# Fitting a minibinder to a Flavobacterium propeller protein

A binder at this site has to cover greasy side chains on a set of strands while accommodating the charges and exposed backbone around them. The target is a Flavobacterium two-component regulator with a propeller domain, possibly shown only in part, and the binder is a 64-residue minibinder.

Target sequence: MKPFFSISFLLLVQILFGQNPYFNKIDKSQGLLTNSVYDIFQDKNDFMWFATEKGLCRFNGYSFRYFSLEGMTLKAGSCIQQDTFGRIWYENFDGYLYYVENNQLKKLNQNKSVGYFKFGFIKDQLYIINNNTVDVYDVKNLHLKKE

Starting binder: SREEHAKQLLRKFLQMLKRFGDRISLEVIEDMWNSIRAGAAEFEDDEEIRELVEEIEEEIAKLQ

Here is the predicted structure of the unmutated complex.
């Protein structure tokens, strides 16, 4: 039996893995835009999500990725939540809900955009509450169950 | 409430700094902090908000 590590090897490992001077920190050129941040959420897989003026953004420990959908009129939003199927949801400031599934942003098929609505997940149901109505969607298939 | 939202955003930002602060440039962290701090400024009389702001600034200082 013999020692397999030297002090020099242990120091090199710490330089490479702890405070590695050869790796650049993430900056604006690597995907994150300087903009207003309205919400932050840590998902079940320890990814960080940011609701920003430029849209929904995910940080995976290496890079920032923005999620967008063609035809979005407003990318800014807030209120990031995660459902039981692992989807990440947010509300844009126009009152529409979007979610990330299979690394793609998708839009909930809502009957209408409403101001001052709130949404949340209770068991297998998505509730959207506004001044006068409660819409209930099945979380599994995202079909409207009740208006 | 707007005050409760500001507290939660401060808590979430502090948690992000502790987990990922050494992987994000200080310039980006400061830009994010400027935005978040501005939204919390009107609630600075709240003791928890003051404590969170102080903790965040301490974490940012560690990243220098």
């Amino acid at each position: 039996m013999k020692p397999f590590f030297s002090i020099s090897f242990l120091l090199l490992v710490q330089i490479l893995f702890g405070q590695n001077p050869y790796f650049n920190k993430i900056d604006k050129s690597q995907g994150l835009l300087t903009n207003s941040v309205y919400d932050i959420f840590q998902d079940k897989n320890d990814f960080m999500w940011f609701a920003t003026e430029k849209g929904l953004c995910r940080f995976n420990g290496y890079s920032f990725r923005y999620f967008s959908l063609e035809g979005m009129t407003l990318k800014a939003g807030s209120c990031i939540q995660q459902d039981t199927f692992g989807r990440i949801w947010y509300e844009n400031f126009d009152g529409y809900l979007y979610y990330v599934e299979n690394n793609q942003l998708k839009k909930l098929n809502q009957n209408k955009s409403v101001g001052y609505f709130k949404f949340g997940f209770i068991k297998d149901q998505l509730y959207i509450i506004n001044n006068n109505t409660v819409d209930v969607y099945d979380v599994k298939n995202l079909h409207l169950k009740k208006e | 409430s707007r005050e409760e939202h500001a507290k939660q955003l401060l808590r979430k930002f502090l948690q992000m700094l502790k987990r990922f602060g050494d992987r994000i440039s200080l310039e980006v962290i400061e830009d994010m902090w400027n935005s978040i701090r501005a939204g919390a400024a009107e609630f600075e009389d709240d003791e928890e908000i003051r404590e969170l702001v102080e903790e965040i600034e301490e974490e940012i200082a560690k990243l220098q």

Structures and changes in binding alike come from a model's prediction of the interface, not from measurement.

The binder's helix 1 runs across the target's Asp39, Ile40, Met48 and Phe50. A loop then leads into helix 2, which lies near the target's Lys28, Leu32 and Val37. Each trial makes swaps in the binder and is compared with the baseline, the best design so far.

## Helix 2

What happens when aspartate 31, in helix 2, goes to asparagine? The variant outperforms the starting design in silico and becomes the baseline. Asp31 forms a salt bridge with the target's Lys28, whereas neutral Asn31 only grazes the target's Leu32 and Leu33. The pose shifts, and the binder's Arg23 and Ser25 lose their hydrogen bonds to the target's Ile26. These losses do not explain the gain.

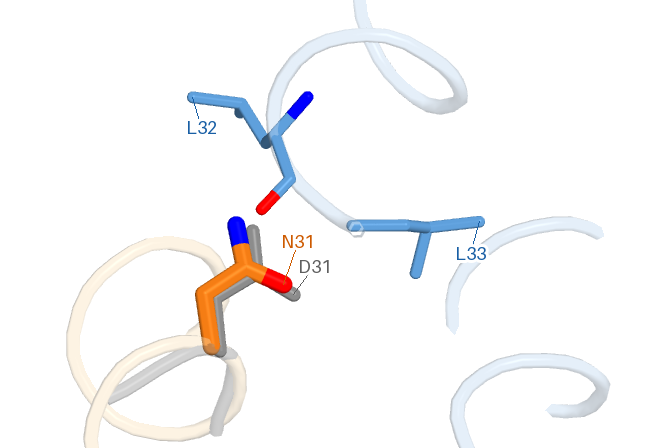
Aspartate 31 to asparagine, overlaid on the new pose, with the old side chain gray, the new one orange and the target's Leu32 and Leu33 blue. These views use one predicted model apiece and draw its polar contacts as dashes; a bond that most other predictions lack is treated as absent in the text.

How does the design take methionine 32 to leucine together with glutamate 57 to leucine? It ranks far lower. The new leucine at 32 keeps methionine's contacts with the target's Val37 and Phe50 and adds the target's Leu32. Position 57, in helix 3, has no lasting target contact either way. Leucine's shorter, branched shape may fit poorly, or the lost charge may unsettle the binder, but the contacts cannot say.

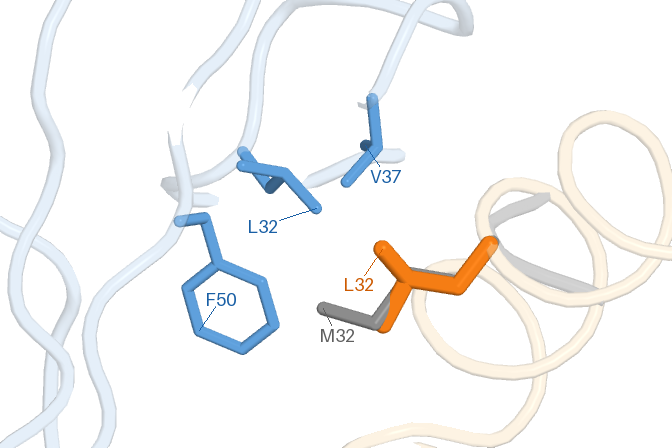
Methionine 32 to leucine, overlaid near the target's Leu32, Val37 and Phe50.

## The end of helix 1 and the loop

Does phenylalanine 20 to tyrosine, late in helix 1, make a difference? The ranking hardly moves, and the baseline stays. Both rings rest on the target's Met48, Phe59 and Gly61. Tyr20 adds a hydrogen bond to the backbone of the target's Asp46, which perhaps only replaces a bond to water.

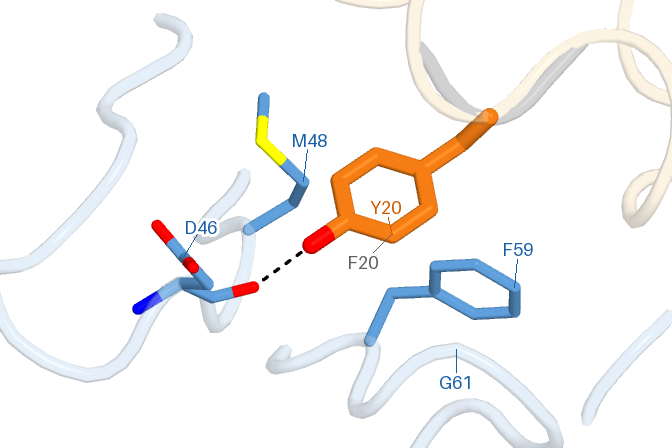
Phenylalanine 20 to tyrosine, with the target's Asp46, Met48, Phe59 and Gly61.

What follows from isoleucine 24 to valine, in the loop, with asparagine 31 to aspartate? The calculation strongly disfavors the pair. The pose shifts, and the smaller Val24 keeps the target's Phe64 but loses Phe59. Asp31 restores the salt bridge to the target's Lys28 and touches its Asn35. Aspartate has already ranked below asparagine here, and thinner loop packing probably adds to the cost.

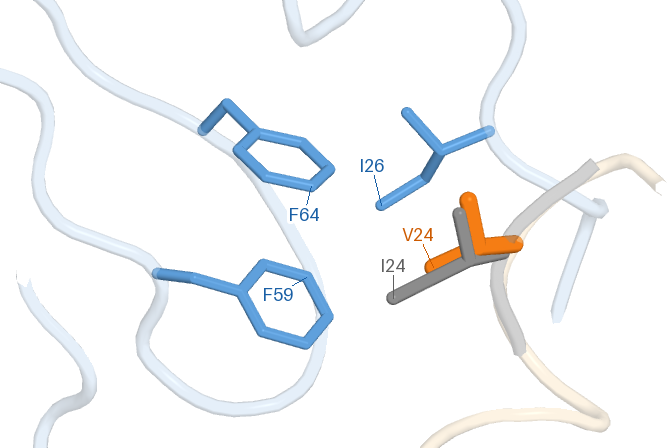
Isoleucine 24 to valine, overlaid near the target's Ile26, Phe59 and Phe64.

Suppose methionine 16 to phenylalanine, in helix 1, is combined with phenylalanine 20 to tyrosine? The result is a better predicted binder, and both swaps enter the baseline. Phe16 keeps methionine's contacts with the target's Met48 and Phe50 and also reaches Phe59, while Tyr20 packs as Phe20 does. In the shifted pose, the binder's Ile24 trades the target's Phe59 for Ile26, and Arg23 regains its backbone bond there. Since Tyr20 alone changes little, the gain probably comes from seating a ring at 16 among the target's own rings.

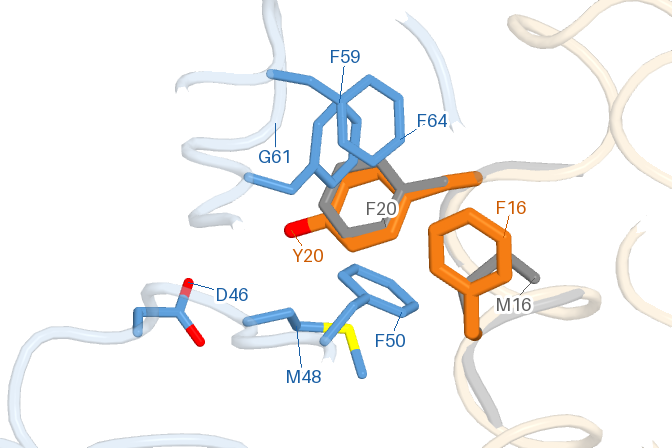
Methionine 16 to phenylalanine and phenylalanine 20 to tyrosine, overlaid near the target's Met48, Phe50, Phe59 and Gly61.

Where do isoleucine 24 to methionine and serine 35 to tyrosine leave the design? It underperforms the baseline in silico. Met24 adds the target's Phe59 and Phe64 to the Ile26 contact. In helix 2, Tyr35 spreads along the target from Asn35 to Tyr38 but gives up serine's hydrogen bond to the Val37 backbone, and the binder's Ile36 loses Val37 too. The bulky ring may crowd helix 2, though neither swap is tested alone.

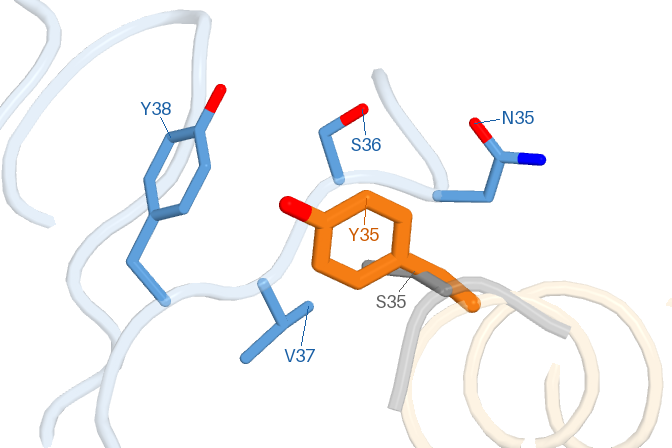
Serine 35 to tyrosine, with the target's Asn35, Ser36, Val37 and Tyr38.

What about isoleucine 24 to glutamate with glutamate 27 to leucine? This variant ranks far lower, and the model cannot place it reliably on the target. In the baseline, Ile24 lies against the target's Ile26, and Glu27 of helix 2 pairs with the target's Lys28. Putting a charge in a greasy spot and removing a salt bridge could each contribute.

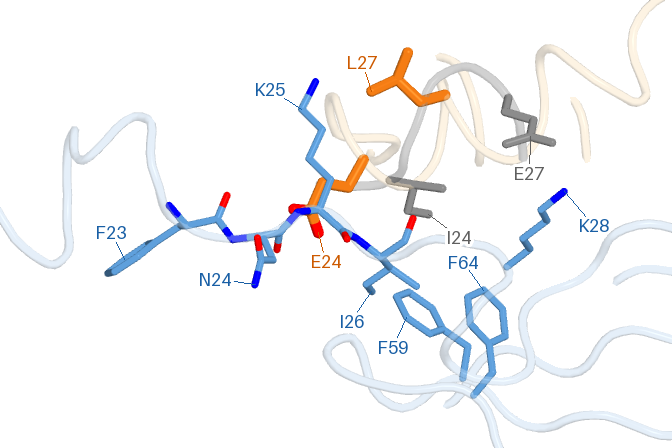
Isoleucine 24 to glutamate and glutamate 27 to leucine, laid onto the earlier pose near the target's Ile26, Lys28, Phe59 and Phe64.

## Helix 1 along the strands

How does helix 1 respond to leucine 9 to histidine and tyrosine 20 to aspartate? The design is a much poorer predicted binder. His9 keeps the target's Ile40 but exchanges Asp39 for Tyr38. Asp20 holds only the target's Phe59, losing Met48 and Gly61. The binder's His5 also loses its contacts, and Arg19 its salt bridge to the target's Asp46. Both swaps set polar groups against hydrophobic surface, a likely cost.

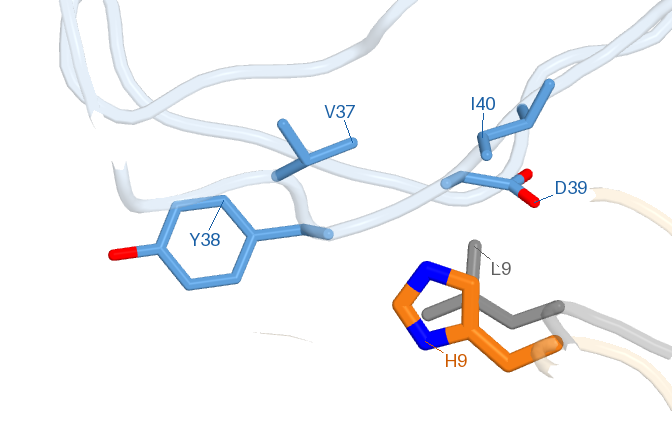
Leucine 9 to histidine, with the target's Val37, Tyr38, Asp39 and Ile40.

What does phenylalanine 16 to leucine do by itself? The design falls far below the baseline in the ranking. Leu16 still meets the target's Met48 and Phe50 but no longer reaches Phe59. The binder's Ile24 takes up Phe59 instead, and both it and Arg23 let go of the target's Ile26. Hydrophobicity alone seems insufficient at 16, where the broad, flat ring appears to matter.

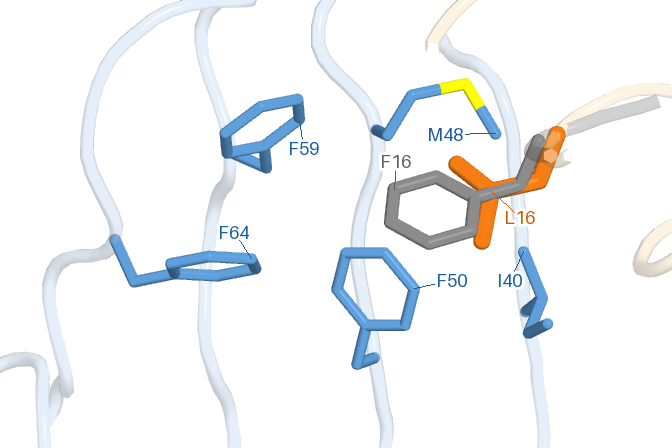
Phenylalanine 16 to leucine, with the target's Ile40, Met48, Phe50, Phe59 and Phe64.

And if leucine 9 to histidine accompanies phenylalanine 16 to methionine? The pair is heavily disfavored by the calculation, which finds no dependable pose. It replaces both the leucine on the target's Asp39 and Ile40 and the ring on its Met48, Phe50 and Phe59. The result fits a preference for phenylalanine at 16, but the share owed to histidine is unknown.

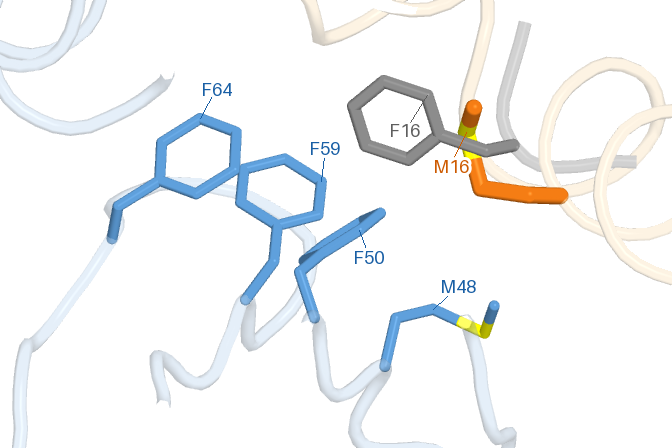
Phenylalanine 16 to methionine, with the target's Met48, Phe50, Phe59 and Phe64.

## Around the hydrophobic patch

What comes of valine 28 to phenylalanine, in helix 2? The variant badly underperforms in silico. Val28 nestles against the target's Asp27, Lys28 and Leu32, whereas Phe28 leaves them for Phe64. The binder's Glu27 loses its salt bridge, Ser25 a hydrogen bond to the target's Ile26, and Tyr20 its contact with Met48. The ring is probably too large to fit without disturbing its neighbors.

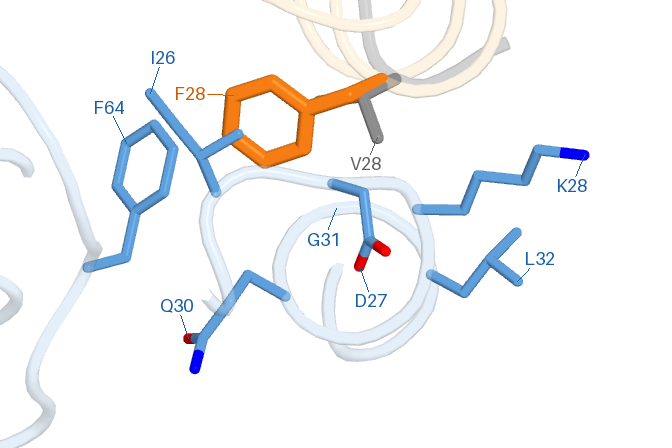
Valine 28 to phenylalanine, with the target's Asp27, Lys28, Leu32 and Phe64.

Does lysine 12 to leucine, in helix 1, alter the prediction? It ranks about level with the baseline, which is retained. Leu12 touches the target's Ile40, as lysine does, and adds Phe41. Elsewhere, the binder's His5 loses its hydrogen bond to the target's Tyr38, and Tyr20 loses Met48. A nonpolar stretch of side chain may be enough to cover Ile40.

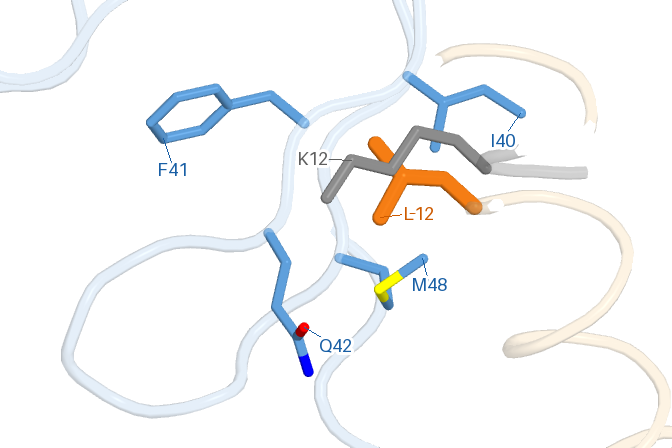
Lysine 12 to leucine, with the target's Ile40, Phe41, Gln42 and Met48.

How do phenylalanine 13 to leucine and arginine 23 to lysine fare, both in helix 1? Together they make a poorer predicted binder. Leu13 keeps the contact with the target's Ile40. Lys23 keeps the backbone bond to the target's Ile26 but lacks arginine's hydrogen bond to the Gly61 backbone. Either that missing bond or the smaller side chain at 13 could be responsible.

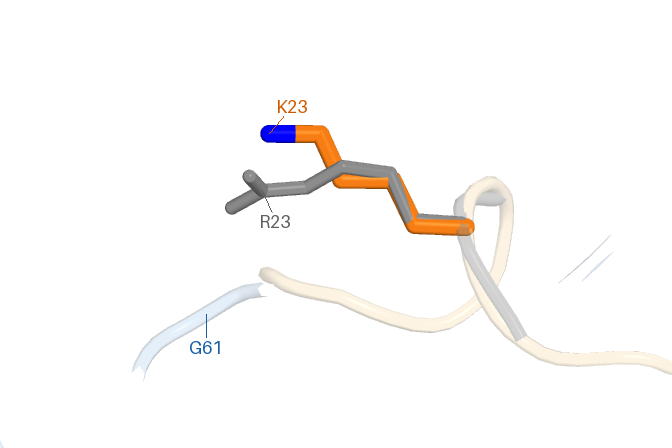
Arginine 23 to lysine, overlaid near the target's Gly61.

What is the effect of isoleucine 24 to alanine with asparagine 31 to serine? The calculation disfavors them by a wide margin. Ala24 makes no persistent target contact, and the binder's Arg23 and Ser25 lose their backbone bonds to the target's Ile26. Ser31 bonds to the backbone of the target's Leu33 and touches Thr34, where Asn31 has no stable partner. A loosened loop is the likelier cause, though it is not isolated.

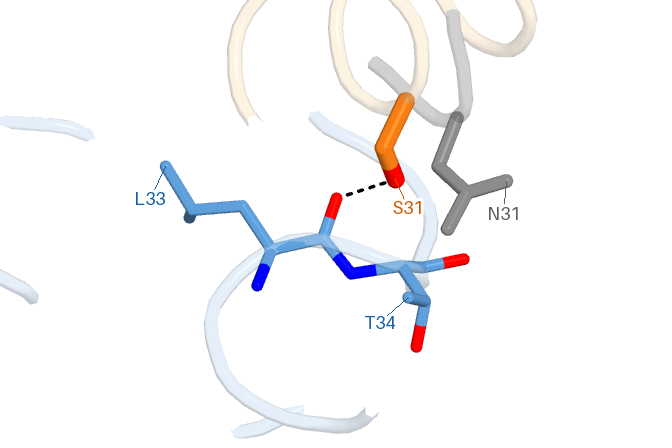
Asparagine 31 to serine, with the target's Leu33 and Thr34.

## Across both helices

What do glutamine 8 to lysine and leucine 9 to valine bring to helix 1? The variant ranks higher, and both swaps join the baseline. Gln8 has no regular partner, but Lys8 forms a salt bridge with the target's Asp39. Val9 keeps the target's Ile40 while withdrawing from Asp39. That acid thus trades a greasy neighbor for an opposite charge, a plausible benefit that belongs to the pair.

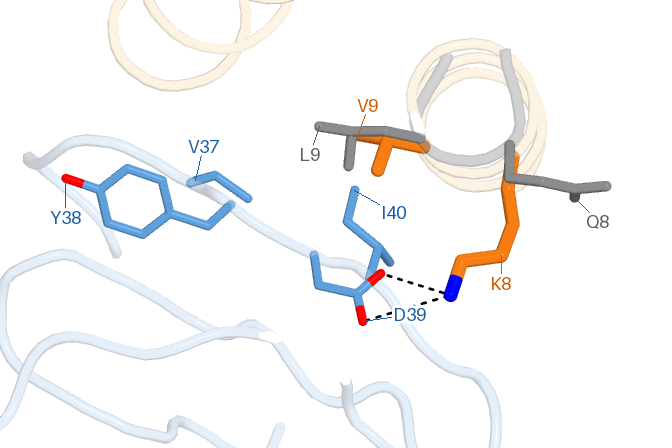
Glutamine 8 to lysine and leucine 9 to valine, with the target's Val37, Tyr38, Asp39 and Ile40.

How is methionine 32 to tryptophan received in helix 2? The calculation favors it, and it becomes the baseline. Met32 touches the target's Leu33 and Phe50 in the preceding design. Trp32 spans the target's Leu32, Val37, Phe50 and Phe64 and hydrogen-bonds to the Leu32 backbone, while the binder's Ile24 also gains Phe64. The indole seems to suit a spot that offers both broad hydrophobic surface and a backbone partner for its NH.

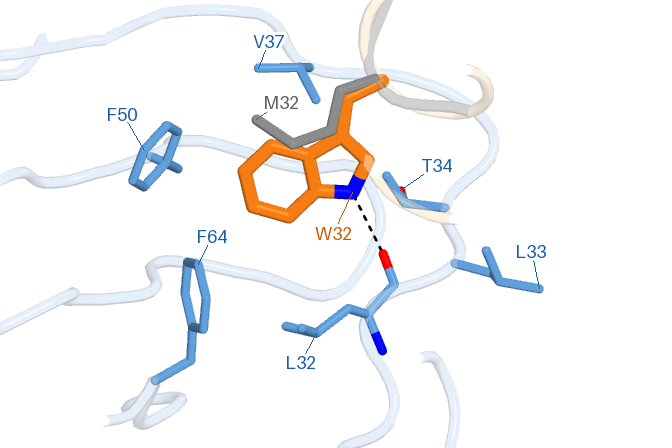
Methionine 32 to tryptophan, with the target's Leu32, Val37, Phe50 and Phe64.

What of histidine 5 to isoleucine, early in helix 1, with serine 25 to tyrosine in the loop? The design ranks much lower. Ile5 loses histidine's hydrogen bond to the target's Tyr38 backbone and its contact with Asp39. Tyr25 lies on the target's Lys25 and Lys28, without serine's backbone bond to Ile26 or its contact with Asp27. Two polar attachments vanish at once, and either may matter.

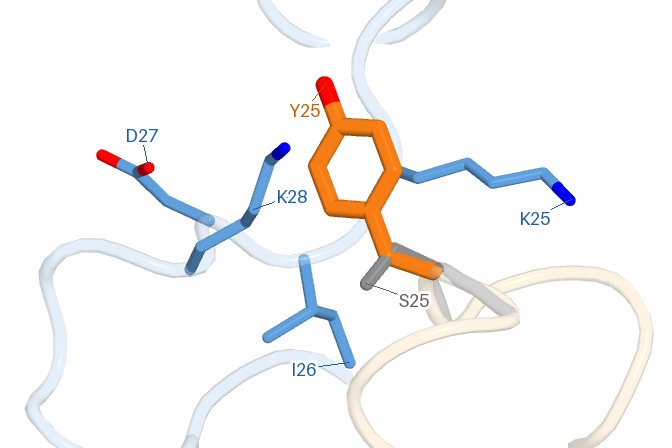
Serine 25 to tyrosine, with the target's Lys25, Ile26, Asp27 and Lys28.

Does the calculation distinguish lysine 12 to arginine? It rates the two about equally, so lysine stays. Arg12 still lies on the target's Ile40 and hydrogen-bonds to Gln42, though it packs less against the latter. With leucine also tolerated earlier, this position appears permissive.

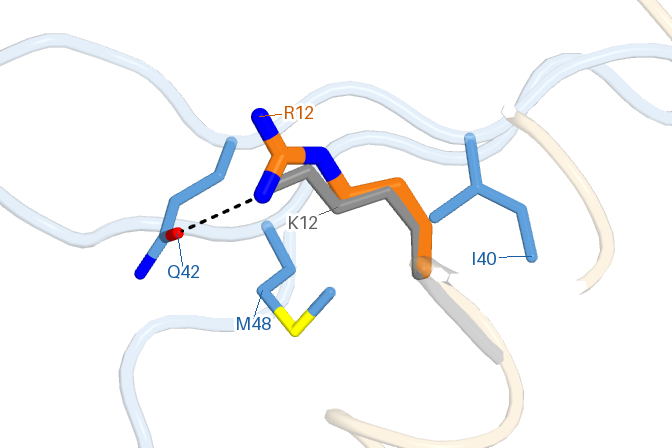
Lysine 12 to arginine, with the target's Ile40, Gln42 and Met48.

What happens with isoleucine 36 to leucine, in helix 2? Predicted binding is essentially unchanged, and the baseline stands. Both isomers rest on the target's Val37, so the position of the branch seems unimportant here.

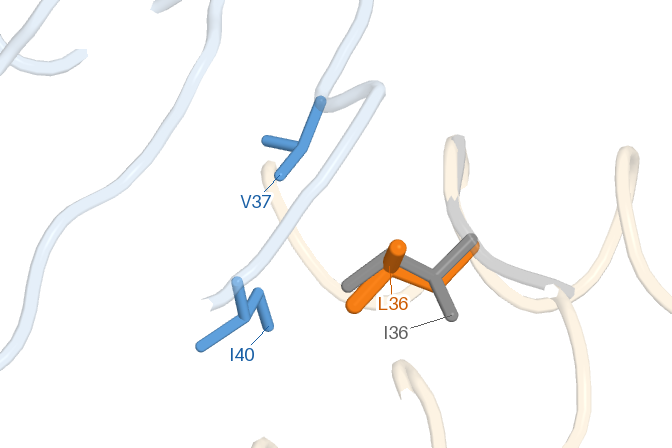
Isoleucine 36 to leucine, with the target's Val37 and Ile40.

## The whole interface

The best design overall carries Lys8, Val9, Phe16, Tyr20, Asn31 and Trp32. It ranks far above the start, with a confidently predicted interface.

Final binder: SREEHAKKVLRKFLQFLKRYGDRISLEVIENWWNSIRAGAAEFEDDEEIRELVEEIEEEIAKLQ

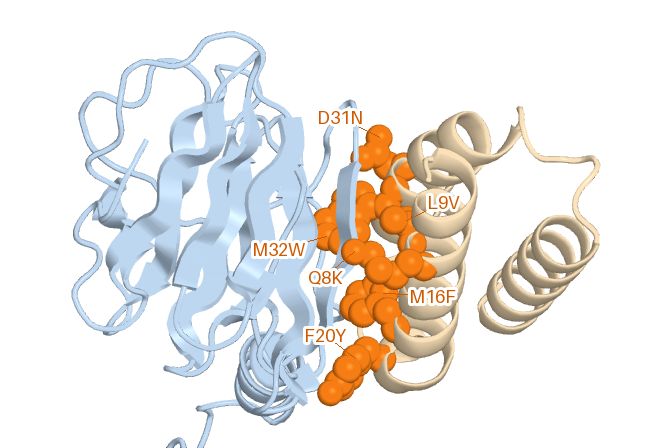
The final complex, with the target pale blue, the binder pale orange and the side chains that differ from the start as orange spheres.

The predictions favor large aromatics over the target's hydrophobic patch: Phe16 on Met48, Phe50, Phe59 and Phe64, and Trp32 on Leu32, Val37, Phe50 and Phe64. Beside them, binder position 20 takes phenylalanine or tyrosine, and position 28 does far better with compact valine than with a ring. Isoleucine is the safest choice at 24, although every alternative comes with a second swap.

At the edges, the favored design pairs Lys8, next to a small Val9, with the target's Asp39, and prefers neutral asparagine to aspartate at 31. It keeps Arg19 and Glu27 for salt bridges, and His5, Arg23, Ser25 and Ser35 for hydrogen bonds to the target's backbone. Positions 12 and 36 tolerate the swaps tried.

The predictions argue against losing the ring at 16, adding bulk at 28 and, less directly, putting polar side chains at 9, 20 or 24. An added salt bridge or hydrogen bond does not by itself ensure better predicted binding to this target.